Engineer: What surface does this nanobody cover on its target, a CBS domain containing protein?

The target sequence is MSRYQYVRDIMAKPVLTTTPDTALNVALGTMLQKRIHRLPVVDSSNPNKVVGIVTERNLRLAADSPFLEESAQEVLEHLAKHKVGEIMRSSVTTVTEDASIVEAAKMMRVSNVGGVPVLDKQGQLVGIITRTDMIDHLIRVLEPLDEGQRE

The starting binder is DVQLVESGGGLVQPGGSLRLSCAASGRTFSKLDMGWFRQAPGKEREFVVAILADGSTFDAVSLEGRFTISRDNAKNTVYLQINSLRPEDTAVYYCASIPAGLWVLLFFPRLWDYWGQGTLVTVSS

Analyst: It covers a mostly helical patch, where the target's nonpolar Leu28, Leu32, Ala72, Val75 and Leu76 lie alongside polar residues such as Gln33, Arg35 and Arg60. The binder's CDR3 supplies most contacts, helped by CDR2 and the framework. All structures and binding effects here are computed, not measured. Each trial is compared with the best design so far, the parent sequence.

Engineer: Does p.Phe107Ile/p.Phe108Leu confer improved recognition of the target?

Analyst: No, predicted recognition is about the same, so the parent sequence stays. In CDR3, position 107 loses target Leu32 but keeps Leu28, Glu56 and Arg60, while 108 keeps target Ala63 and trades Arg60 for Asp64. Other binder contacts shift too, with Val104 gaining target Leu32 and Phe58 losing it. Aliphatic side chains seem adequate substitutes for these rings.

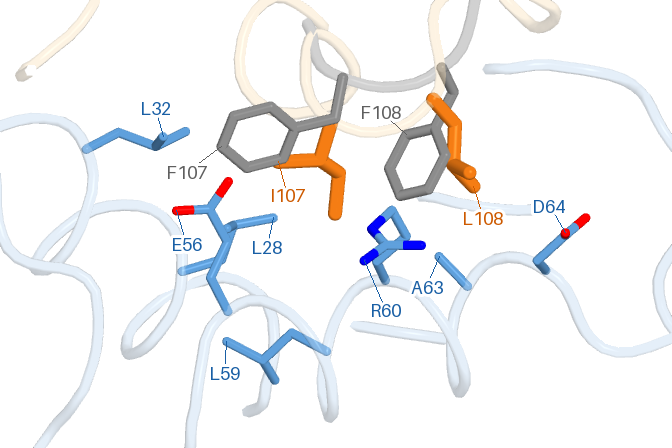
The p.Phe107Ile/p.Phe108Leu replacements, old side chains gray and new ones orange, with target residues including Leu32, Arg60 and Ala63 in blue. In every panel, a dashed line is a polar contact in that particular model; the discussion ignores those that don't recur across predictions.

Engineer: After p.Arg110Asn, does the binder attach better?

Analyst: No, it is predicted to attach far less well. This CDR3 arginine only grazes target Asp64, yet with asparagine the binder cannot be placed reliably. A long, positive side chain near that acid may matter more than the light contact suggests.

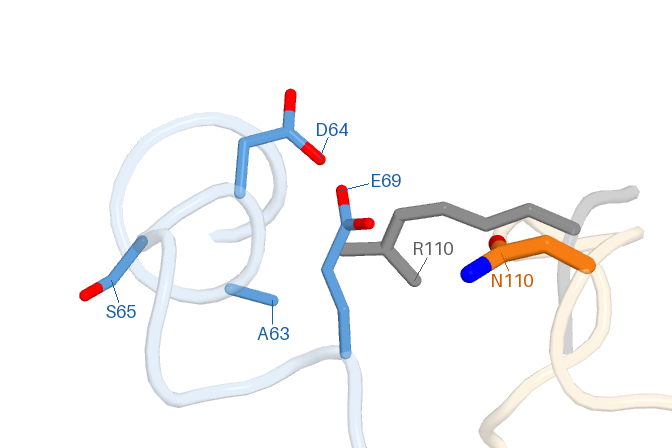
The p.Arg110Asn replacement with target Ala63, Asp64, Ser65 and Glu69.

Engineer: Does the p.Val104Tyr/p.Arg110Phe variant enhance binding?

Analyst: No, it greatly reduces predicted binding, and no dependable complex emerges. In the parent sequence, CDR3's Val104 rests against target Leu28. Tyrosine may crowd that spot, while phenylalanine removes the positive charge near target Asp64. Either could be responsible.

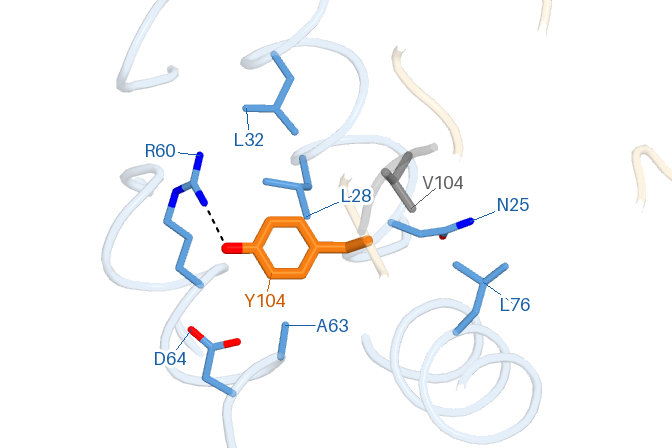
The p.Val104Tyr replacement with target residues including Asn25, Leu28 and Leu32.

Engineer: Does p.Phe107Lys/p.Phe108His improve recognition?

Analyst: No, predicted recognition worsens sharply. The binder's phenylalanines cover target Leu28, Leu32, Glu56, Arg60 and Ala63, whereas the variant has no trustworthy placement. Since isoleucine and leucine are tolerated, this pair probably needs nonpolar character. Lysine might also repel target Arg60.

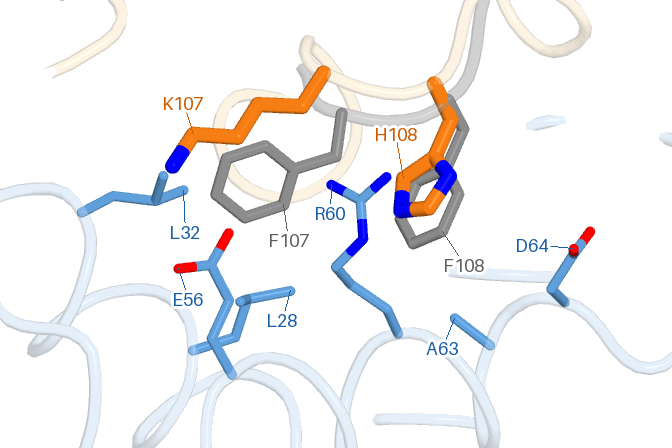
The p.Phe107Lys/p.Phe108His variant laid onto the earlier design's pose, with target residues including Leu32, Glu56 and Arg60.

Engineer: With p.Leu102Tyr, does the binder attach better than before?

Analyst: Yes, it is predicted to attach better, and this becomes the parent sequence. Leucine at this CDR3 position meets target Leu76, while tyrosine also reaches Ala72 and Gln73, plausibly because its ring covers more helix surface. Elsewhere, binder Leu105 gains target Val75, binder Arg110 hydrogen-bonds to the backbone of target Ala63, and binder Val104 loses its close contact with target Leu28.

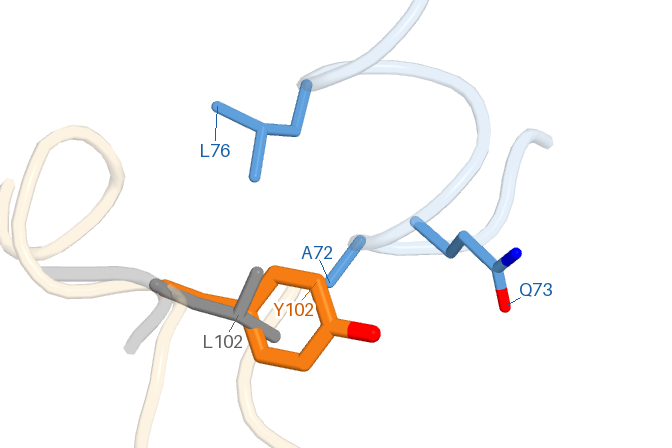
The p.Leu102Tyr replacement with target Ala72, Gln73 and Leu76.

Engineer: Does p.Leu105Thr/p.Leu111Tyr enhance binding?

Analyst: No, computed binding falls steeply. Both CDR3 leucines sit against target Ala72 and Val75, and the variant's position is uncertain. That nonpolar patch may suit neither a small polar threonine nor a bulky tyrosine, though their effects are not separated.

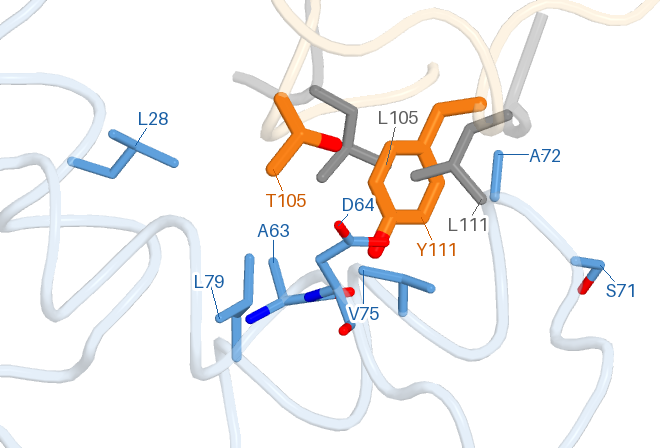
The p.Leu105Thr/p.Leu111Tyr variant laid onto the earlier design's pose, with target residues including Ala72 and Val75.

Engineer: Does p.Asp113Asn confer better recognition?

Analyst: No, predicted recognition is essentially unaffected, and the replacement is not kept. Neither side chain at this CDR3 position touches the target consistently, which may be why removing the charge matters little.

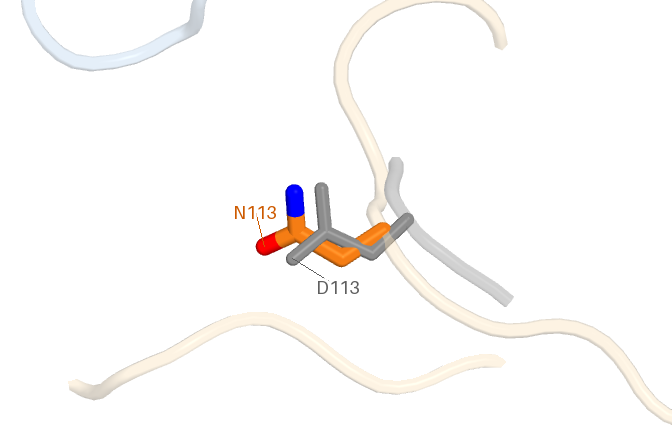
The p.Asp113Asn replacement, with no target residue close enough to draw.

Engineer: Does the binder attach better after p.Ile98Leu?

Analyst: No, it is expected to attach about as before, so isoleucine stays. Both isomers merely brush target Ala72 from CDR3, so moving the branch apparently changes little.

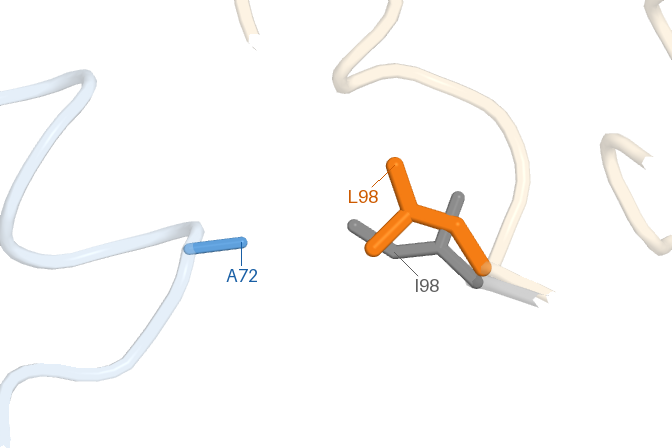
The p.Ile98Leu replacement with target Ala72.

Engineer: Does the p.Ser56Arg/p.Pro109Ala variant enhance binding?

Analyst: Yes, it enhances predicted binding, and both replacements join the parent sequence. In CDR2, Arg56 lightly touches target Gln33, where serine has no lasting contact. CDR3 position 109 has none before or after, though binder Leu105 gains target Leu76. Removing proline might let the loop settle differently, but neither replacement can be credited alone.

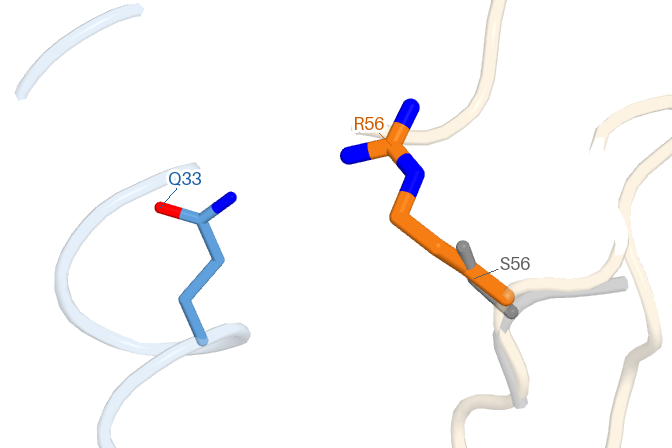
The p.Ser56Arg replacement with target Gln33.

Engineer: Does p.Phe58Ser improve recognition of the target?

Analyst: No, predicted recognition worsens. This CDR2 ring lies against target Leu32 and Gln33, and serine holds neither contact. It is probably too short and polar to cover that surface.

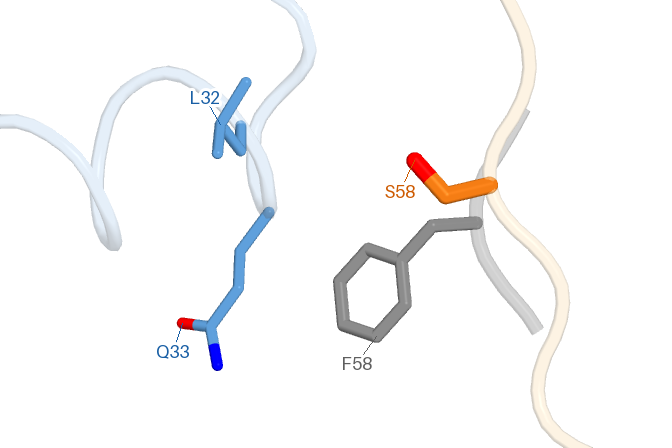
The p.Phe58Ser replacement with target Leu32 and Gln33.

Engineer: After p.Tyr102Phe, is attachment any better?

Analyst: No, modelled attachment is about as before, so tyrosine stays. Phenylalanine retains target Ala72, Gln73 and Leu76 but lacks the hydrogen bond that tyrosine makes to Gln73 in the current parent sequence. That bond therefore seems dispensable.

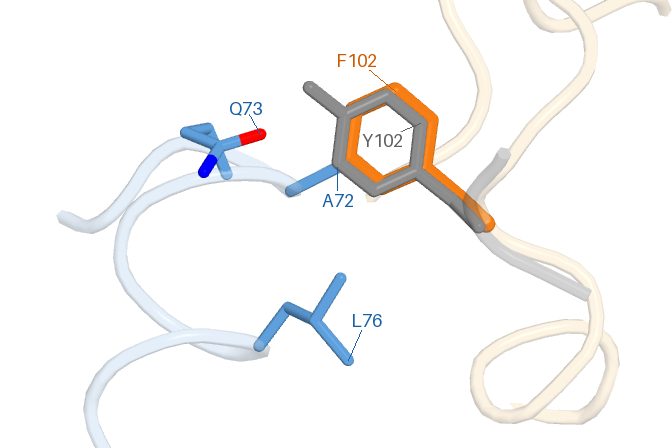
The p.Tyr102Phe replacement with target Ala72, Gln73 and Leu76.

Engineer: Does p.Tyr102Leu enhance binding?

Analyst: No, it reduces predicted binding. Leucine only skims target Ala72, Gln73 and Leu76, which tyrosine and phenylalanine both contact closely. Together, these variants point to the aromatic ring as the useful feature.

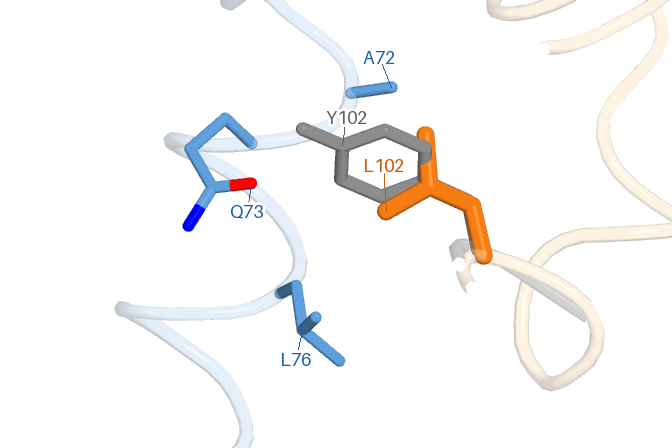
The p.Tyr102Leu replacement with target Ala72, Gln73 and Leu76.

Engineer: Does p.Gly101Phe confer improved recognition?

Analyst: No, computed recognition is far worse. Either residue at this CDR3 position has only glancing contact with target Leu76, but binder Leu105 loses its hold on that leucine. The contacts hardly explain so large a drop. Glycine may allow a loop shape that phenylalanine cannot adopt.

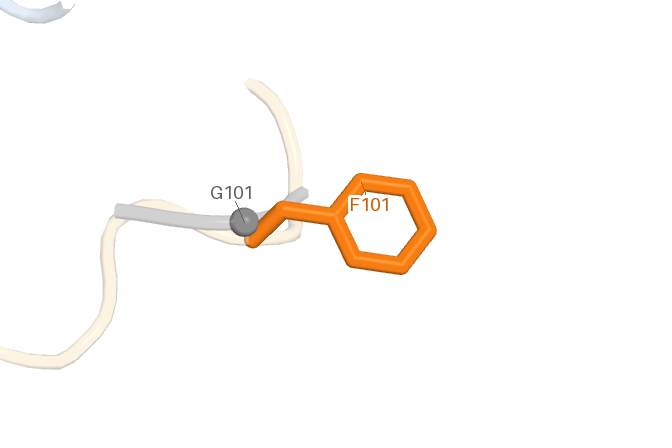
The p.Gly101Phe replacement, with no target residue close enough to draw.

Engineer: With p.Ile98Val/p.Val104Thr, does the binder attach better?

Analyst: No, it is predicted to attach less well. Binder position 98 loses its faint contact with target Ala72. Threonine at 104, like valine, sits loosely by target Asn25, Leu28, Gly29, Leu32 and Leu76. The cost could come from shortening 98 or from putting a hydroxyl in largely nonpolar surroundings.

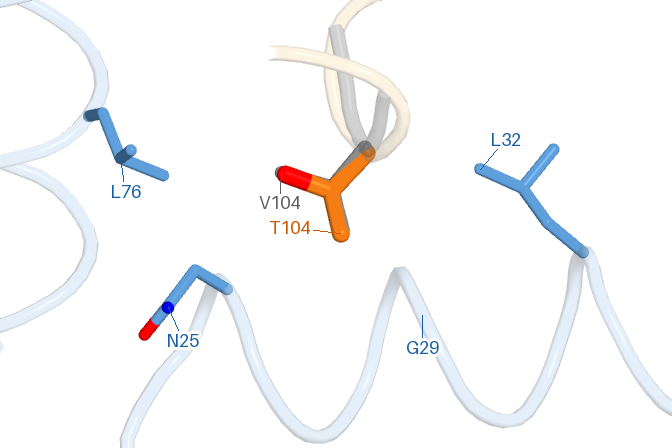
The p.Val104Thr replacement with target Asn25, Gly29, Leu32 and Leu76.

Engineer: Does the p.Gly101Phe/p.Trp103Leu variant enhance binding?

Analyst: No, it greatly reduces predicted binding. CDR3's Trp103 spans target Gly29, Leu32 and Gln33, while leucine keeps only Leu32, and binder position 101 no longer brushes target Leu76. Binder Tyr102 and Leu105 both lose target Ala72, and Tyr102 also loses Gln73. New contacts, including a salt bridge from binder Glu44 to target Arg60, suggest a shifted fit. Because p.Gly101Phe is very damaging alone, the cost of losing tryptophan is unclear.

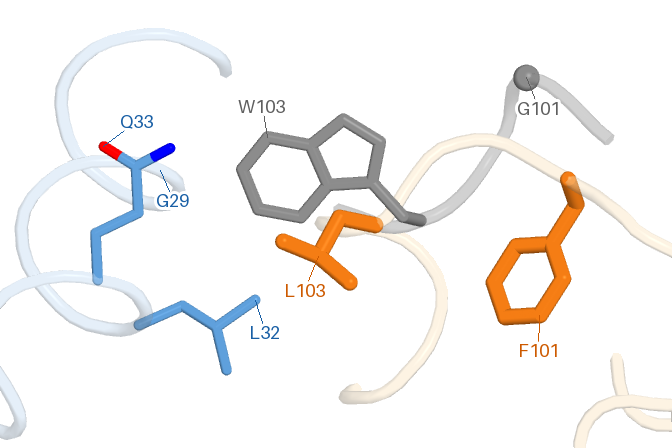
The p.Gly101Phe/p.Trp103Leu replacements with target Gly29, Leu32 and Gln33.

Engineer: Which design is best overall?

Analyst: The one carrying p.Ser56Arg/p.Leu102Tyr/p.Pro109Ala. It is predicted to bind far better than the starting binder, with moderate confidence in its modelled interface.

Its sequence is DVQLVESGGGLVQPGGSLRLSCAASGRTFSKLDMGWFRQAPGKEREFVVAILADGRTFDAVSLEGRFTISRDNAKNTVYLQINSLRPEDTAVYYCASIPAGYWVLLFFARLWDYWGQGTLVTVSS

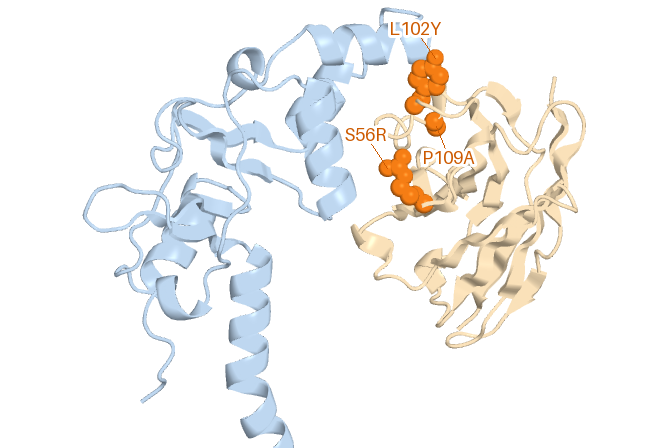
The whole final complex, target pale blue and binder pale orange, with the p.Ser56Arg/p.Leu102Tyr/p.Pro109Ala side chains as orange spheres.

Engineer: What does this target want from a binder?

Analyst: The predictions favor broad nonpolar coverage. The target stretch from Ala72 to Leu76 takes an aromatic ring at binder position 102 and leucines at 105 and 111. Binder Phe58 and Trp103 cover target Leu32 and Gln33, while binder positions 107 and 108 suit hydrophobic side chains, aromatic or aliphatic, near target Arg60 and Ala63.

They also favor keeping complementary charges. In the final model, binder Asp59 pairs with target Arg35, which framework Val61 also contacts, though neither binder position is varied. Binder Arg110 pairs with target Asp64 and hydrogen-bonds to the Ala63 backbone. The binder's Arg56 and Ala109 are supported only as a pair.

The predictions argue against replacing the binder's Arg110, putting bulk at Gly101 or shrinking Phe58 to serine. Less directly, the combined replacements caution against polar or oversized side chains at CDR3's nonpolar contacts.